Side-chain replacements in a minibinder against a pentapeptide repeat protein

The target was a pentapeptide repeat-containing protein from an Anaerolineae bacterium.

Target sequence: MEDFHQRYAAGERDFSQIDLPGANLSGLDLSSANFSLAKLTGADLSGANLRQANFNGAVLQKTNLTGADCSEADLSLADLGFANLTGANLTGANMQMTILFRTRFKDTTMPDGTIR

Starting binder: DDDGDEETVRAKIRFPNDDDDDEDKANYLTIEYKLNPEKQRATAIITYRIDGDSNTTENNFPAPKGTKPRRVLRRVVKLARRRMRRLIKAAKEQ

Backbone model:
Amino acid sequence: MEDFHQRYAAGERDFSQIDLPGANLSGLDLSSANFSLAKLTGADLSGANLRQANFNGAVLQKTNLTGADCSEADLSLADLGFANLTGANLTGANMQMTILFRTRFKDTTMPDGTIR
Amino acid sequence: DDDGDEETVRAKIRFPNDDDDDEDKANYLTIEYKLNPEKQRATAIITYRIDGDSNTTENNFPAPKGTKPRRVLRRVVKLARRRMRRLIKAAKEQ
């Protein structure tokens, strides 16, 4: 079984290229986890701790990131099309080359610390 | 040979939709590709337009001396086309 929750409970932090569309990851402590190139379309990451997580090149289309702490995360090359970042914290996040097509920003702390 | 010599190429790539030929609803991407040999960098400014909405990204990558510019451009186009198709699919599912 390669259930994400079992791997996480066993202390695993490297989930590069994992394919978990629609997964419920809300509220989890995923700080510093590696999700590079992960496919997380439609996943629920609301309220998750994603500080310093690696999302380089990840597909995050339609994700719920409401209230998530993405401070210092690497979102470079990620696809956040149609994602919801309401109330999320992106302070210090790397968003170079990130797709933001129809991404919702409301009460979102942007990488430079300003609120959008 | 060099008047400061950024070479800029522009392209527009259309993606057919099933409706009428309404230009306001046309799906396309545009690429402005700029090679800067002095800095050994290339920059692509890519705009994704779907159903009248758009998003623009700036993509930067190395271009060492001897880099084959057409090969780099081809890779930028390939990336942009793949991302565009994914966005179009997601837009239809809204």

All the structures and effects described here came from computational prediction, and none was measured.

The first mutant was S54->F, on the binder's fourth strand, where the serine only grazed the target's F101. Binding-wise, the variant was predicted to be essentially unchanged, and the starting design stayed the current lead. The phenylalanine also just brushed F101, so its ring apparently found little extra surface to cover.

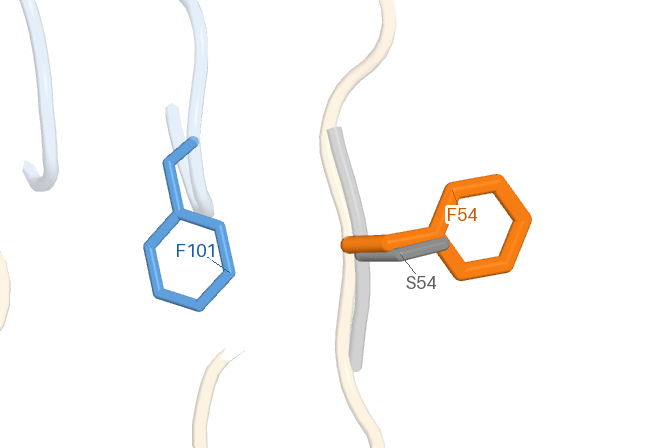
S54->F near the target's F101, with the old side chain in gray, the new one in orange and target residues in blue. In every panel, a dashed line is a polar contact in that particular model; the text follows the consensus of the predictions, so the two can differ.

D53->M replaced the adjacent aspartate, which lay against the target's F101 and R102 and formed a salt bridge with R102. Predicted binding under this replacement was severely impaired, and it was dropped. The binder could no longer be placed reliably on the target. Methionine has no charge to pair with arginine, so the missing salt bridge was the likely cause.

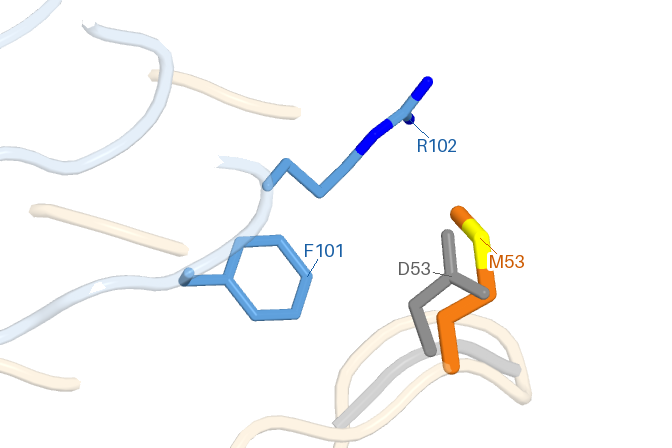
D53->M beside the target's F101 and R102.

L87->W was on the binder's helix, where the leucine rested against the target's I99 and F101. This mutant came out as probably much looser than the current lead and was discarded. No dependable bound structure emerged. Tryptophan is hydrophobic too, but its broad, rigid ring may have been too much for a space that suited leucine.

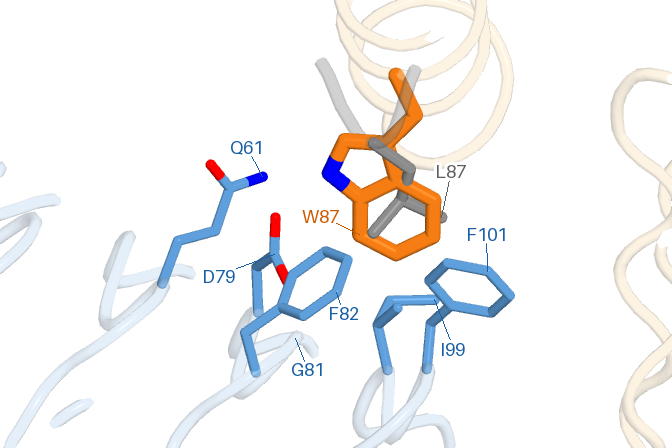
L87->W with the target's F82, I99 and F101 among the surrounding residues.

N55->L changed a fourth-strand asparagine that hydrogen-bonded to the backbone of the target's L100 and touched both L100 and F101. Introducing it sharply decreased predicted affinity, so the asparagine stayed. The modelled complex was too uncertain to read. Leucine is about the same size but cannot hydrogen-bond through its side chain, which may have left a backbone group on the target without a partner.

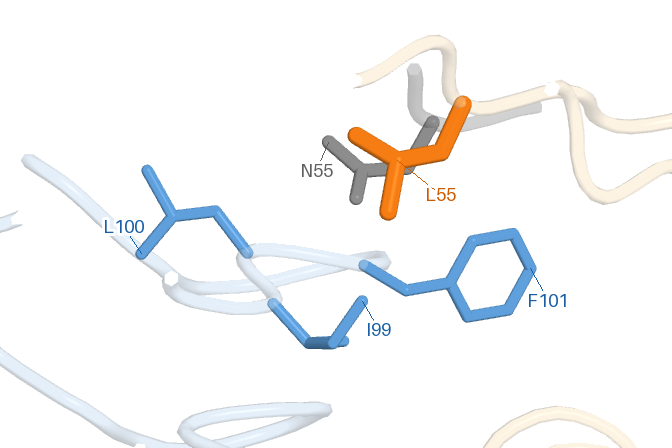
N55->L next to the target's I99, L100 and F101.

T57->Q sat further along that strand, where the threonine made only glancing contact with the target's T98. Binding-wise, the variant was predicted to be improved, and it became the current lead. The glutamine hydrogen-bonded to the backbone of T98 and L100 and leaned on L100. Elsewhere, the binder's I46 picked up the target's M97 and the binder's F61 picked up Q96, while the binder's N55 gave up its hydrogen bond to L100. The longer side chain probably carried its amide to backbone groups that threonine could not reach.

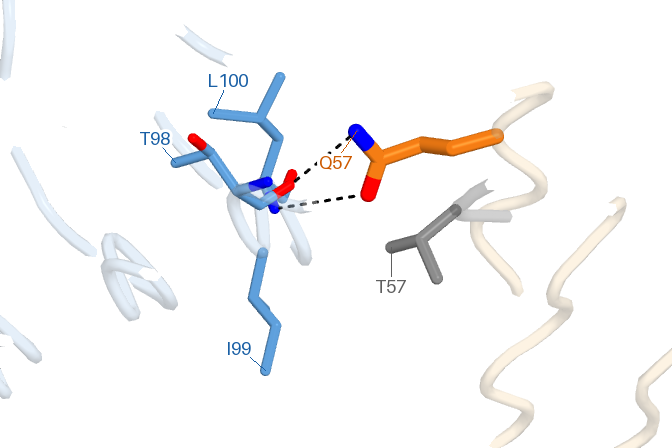
T57->Q alongside the target's T98, I99 and L100.

N55->Q was made on this new lead, in which the binder's N55 touched just the target's F101. Predicted binding was preserved, with no clear gain, so the replacement was not kept. The glutamine contacted L100 as well as F101. Retaining an amide may explain why it was tolerated when leucine was not, although leucine was tested before Q57 took over the hydrogen bonding to L100.

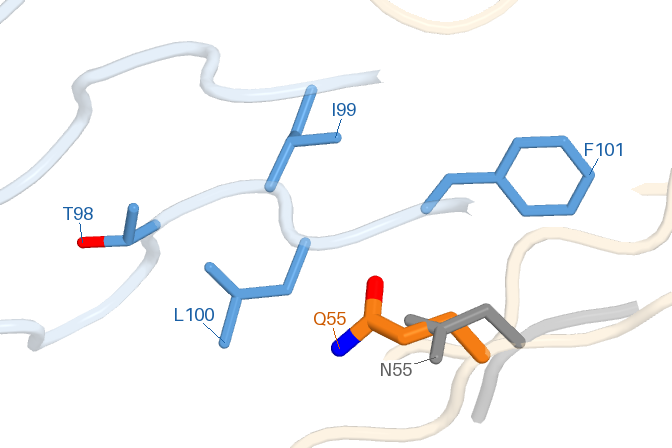
N55->Q with the target's stretch from T98 to F101.

R83->V replaced a helix arginine that hydrogen-bonded to the backbone of the target's L77, A78 and M97 and lay against I99. The mutant was probably far looser than the current lead, going by the prediction, and was set aside. Valine still touched I99, but the hydrogen bonds were gone, and the binder's F61 lost the target's Q96. A short hydrocarbon presumably could not stand in for a guanidinium group that tied neighboring target loops to the helix.

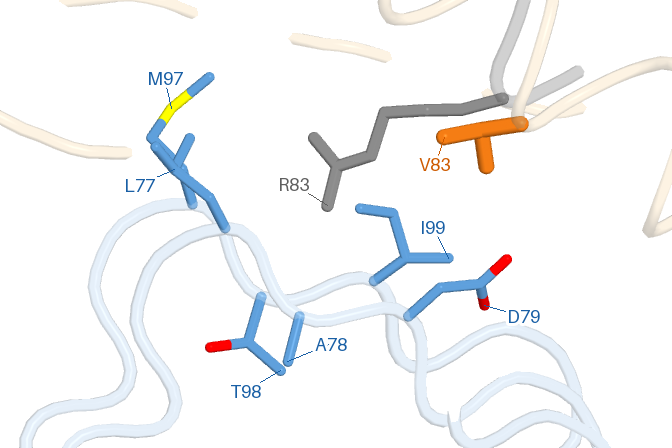
R83->V facing the target's L77, A78, M97 and I99.

R86->A shortened another helix arginine, which in the current lead rested on the target's V59 and Q61. Introducing it decreased predicted affinity, and R86 was retained. Alanine hardly reached Q61, and new contacts from the binder's N55 to L100 and from its N59 to Q96 did not make up the difference. The arginine's length probably mattered for covering this patch. Its charge may have helped too, since it had paired with the target's D79 in the starting model.

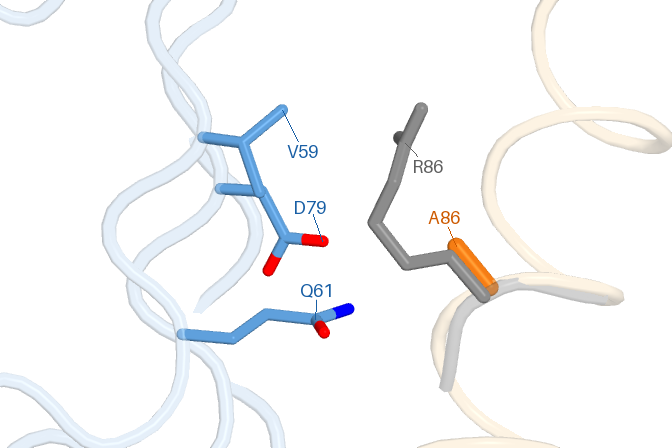
R86->A near the target's V59, Q61 and D79.

L87->S returned to the helix leucine that sat against the target's I99 and F101. Binding-wise, the variant was predicted to be badly impaired and went no further. It gave no trustworthy binding geometry. A small polar serine would likely leave those hydrophobic side chains poorly covered. Together with the tryptophan result, this suggested that the position needed both nonpolar character and the right size.

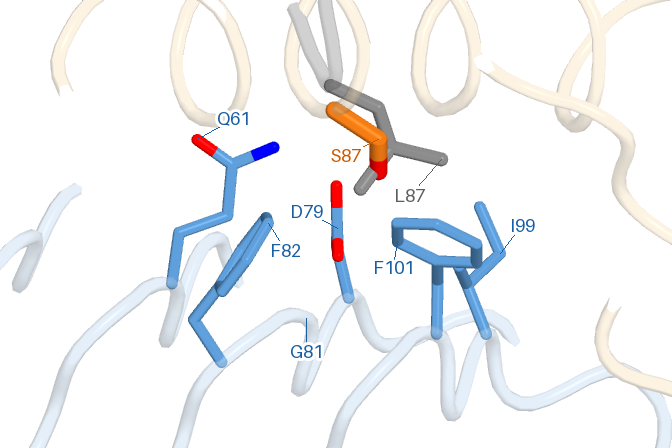
L87->S amid target residues including F82, I99 and F101.

Y48->R was on the binder's third strand, where the tyrosine lay against the target's I99. Predicted binding under this replacement was improved, and the mutant, now carrying R48 and Q57, became the current lead. Arginine kept the I99 contact, and the binder's A91 gained one with the target's F82. No new salt bridge to the target appeared, so the contacts did not fully explain the gain. The more flexible side chain may have let the helix settle a little differently.

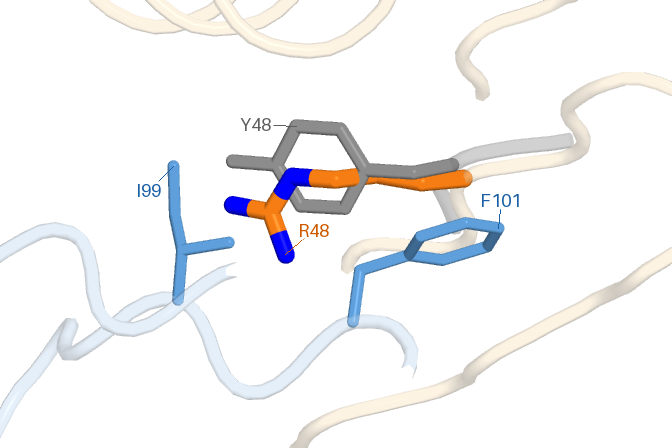
Y48->R beside the target's I99 and F101.

R83->Q put a neutral amide in place of the helix arginine, which was bonded to the backbone of the target's L77, A78 and M97 and touched L77 and I99. This one was predicted to be much looser than the current lead and was not carried forward. Its position on the target was left unresolved. Glutamine can donate hydrogen bonds, but it is shorter and uncharged, and probably could not span the same backbone groups.

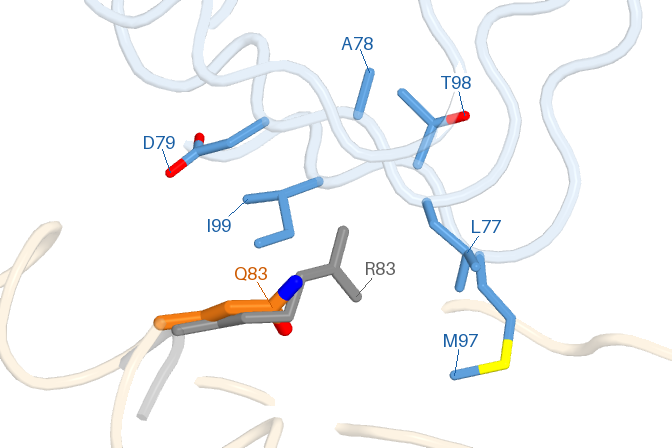
R83->Q with the target's L77, A78, M97 and I99.

I50->L exchanged a third-strand isoleucine, in contact with the target's F101, for its isomer. Introducing it greatly decreased predicted affinity, so I50 stayed. There was no reliable complex from which to read a cause. Isoleucine branches closer to the backbone and favors strands more than leucine does, so either the fit against F101 or the local sheet structure may have suffered.

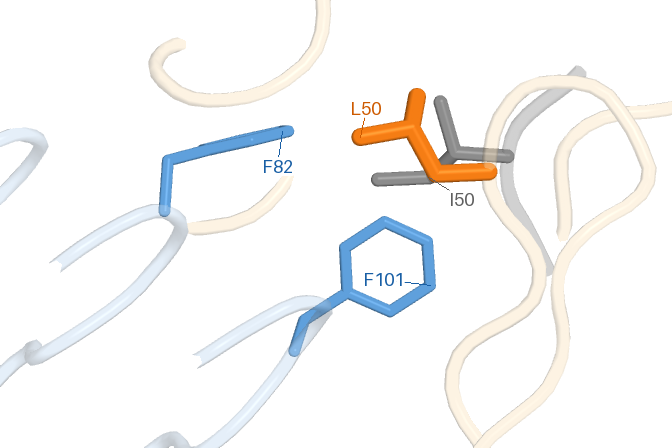
I50->L laid onto the earlier design's pose, near the target's F82 and F101.

N59->H changed a fourth-strand asparagine that touched the target's M97 and hydrogen-bonded to its backbone. Binding-wise, the variant was predicted to be improved and took over as the current lead, with R48, Q57 and H59. Histidine kept both interactions with M97 and added contact with Q96, although a backbone hydrogen bond between the binder's R86 and the target's Q61 disappeared. The ring likely helped by offering more surface while still serving as a hydrogen-bonding partner.

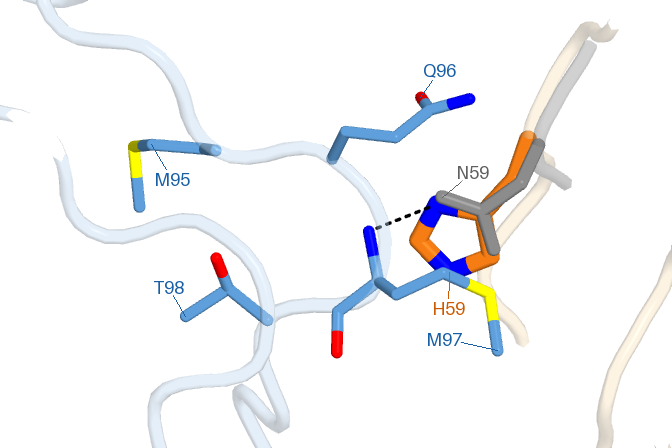
N59->H along the target's M95, Q96, M97 and T98.

A90->L enlarged a helix alanine that touched the target's F82 and made a backbone hydrogen bond with K62. Predicted binding was impaired, and the alanine was kept. Leucine contacted the target's Q61, K62 and F82, but the hydrogen bond was lost, as was the contact between the binder's A91 and F82. The extra bulk probably held this end of the helix away from the target, even though the side chain itself touched more residues.

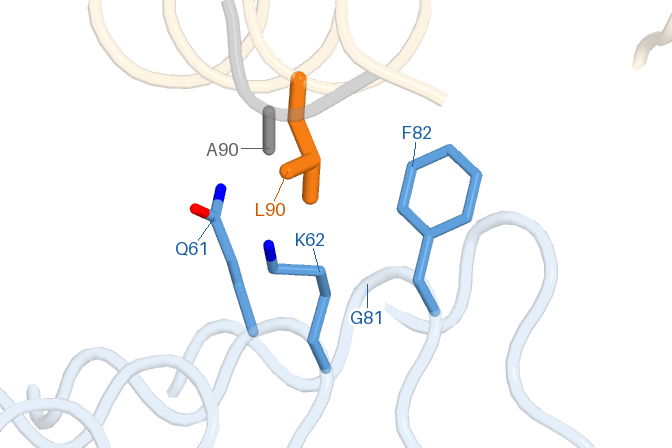
A90->L against the target's Q61, K62 and F82.

K65->P was in a binder loop, where the lysine had no consistent contact with the target. The mutant was predicted to be about indistinguishable from the current lead, which stayed in place. Proline made no lasting contact either. Stiffening the loop and removing a charge apparently mattered little at a position outside the interface.

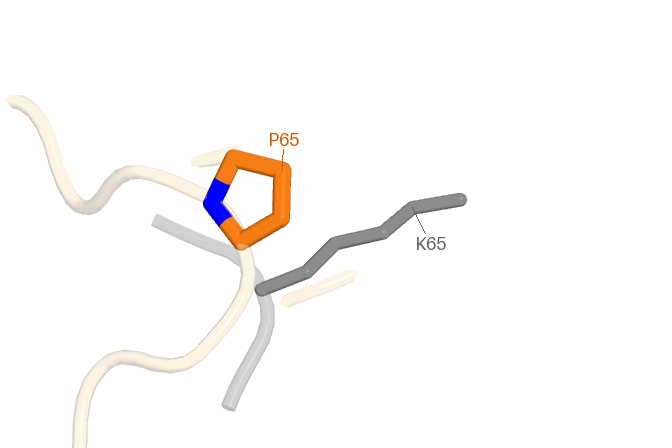
K65->P, with no target residue close enough to be drawn.

R83->M put a long, uncharged side chain where the binder's arginine bonded to the backbone of the target's L77, A78 and M97 and lay against L77 and I99. Introducing it decreased predicted affinity by a large margin, and it was rejected. Methionine preserved the nonpolar contacts with L77 and I99 but none of the hydrogen bonds. The binder's R86 also traded its packing against the target's Q61 for a backbone hydrogen bond. This was the clearest sign that arginine's polar tip, and not merely its long stem, was doing the work.

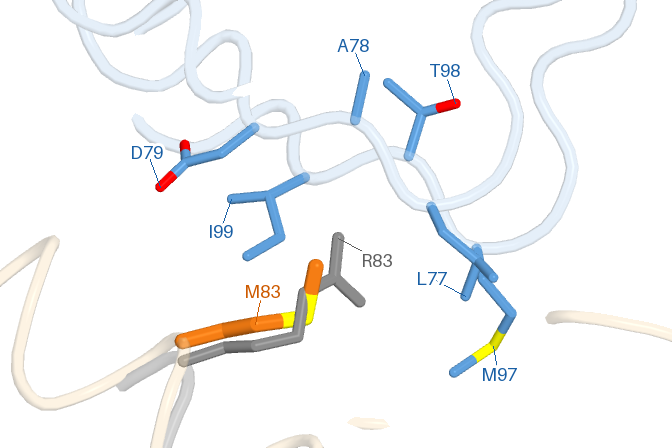
R83->M among the target's L77, A78, M97 and I99.

R83->Y tried an aromatic ring at the same helix position, again replacing the arginine's hydrogen bonds to the target's L77, A78 and M97 and its contacts with L77 and I99. Binding-wise, the variant was predicted to be heavily impaired, so R83 remained. No convincing bound arrangement was found. A hydroxyl on a rigid ring probably could not reproduce the spread of hydrogen-bond donors that arginine offered.

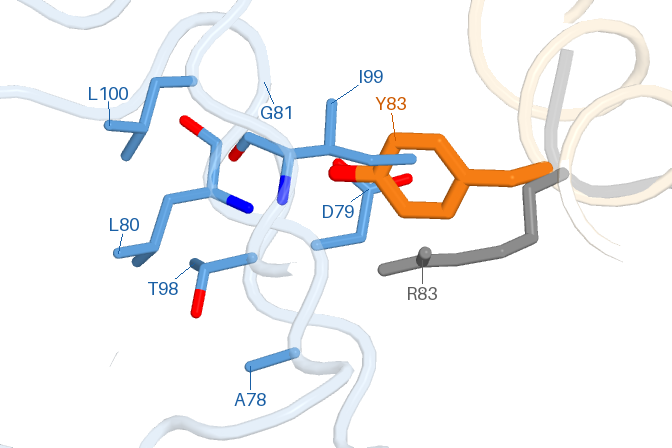
R83->Y laid onto the earlier design's pose, near the target's A78, D79, T98 and I99.

R48->Y put the original tyrosine back on the third strand, where the arginine touched the target's I99. Predicted binding under this replacement was impaired, and R48 was kept. Tyrosine still touched I99, but the binder's L87 lost a contact with the target's F82. This agreed with the earlier swap in the opposite direction. Both times, arginine went with more helix contact on F82, hinting at an indirect effect on how the binder sat.

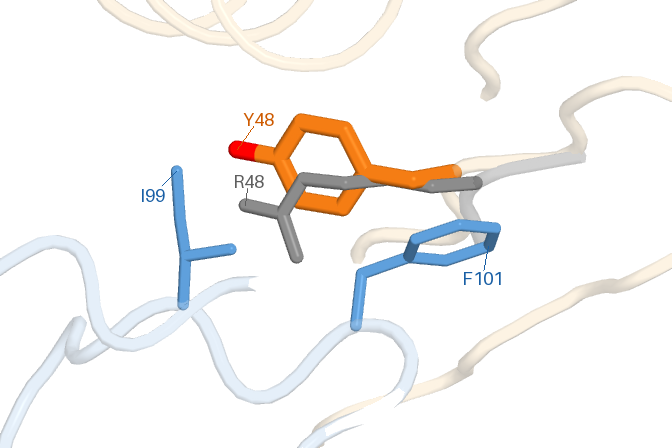
R48->Y next to the target's I99 and F101.

The best design overall combined Y48->R, T57->Q and N59->H. It was predicted to bind far better than the starting design, with a confidently modelled interface.

Final binder: DDDGDEETVRAKIRFPNDDDDDEDKANYLTIEYKLNPEKQRATAIITRRIDGDSNTQEHNFPAPKGTKPRRVLRRVVKLARRRMRRLIKAAKEQ

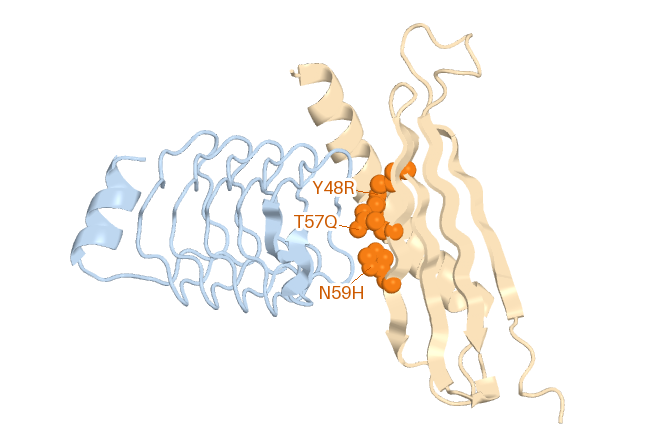
The whole final complex, with the target in pale blue, the binder in pale orange and the side chains that differ from the start as orange spheres.

On this target, the predictions favored a binder that hydrogen-bonds to exposed loop backbone while fitting closely around the hydrophobic F82, I99 and F101. For the backbone, they favored arginine at binder position 83 to reach the target's L77, A78 and M97, glutamine at 57 for T98 and L100, and histidine at 59 for M97, with added contact on Q96. Binder position 55 did well with an amide, and aspartate at 53 supplied a charge partner for the target's R102.

For the packing, the predictions favored leucine at binder position 87 and isoleucine at 50, with a small alanine at 90 where the helix passed the target's F82. Arginine was preferred to tyrosine at 48, over the target's I99, and to alanine at 86, over V59 and Q61. The changes to avoid were replacing the binder's R83, making 53 or 55 nonpolar, greatly enlarging or shrinking 87, shifting the branch at 50, trimming 86 and adding bulk at 90. The replacements tried at binder positions 54 and 65 made little predicted difference.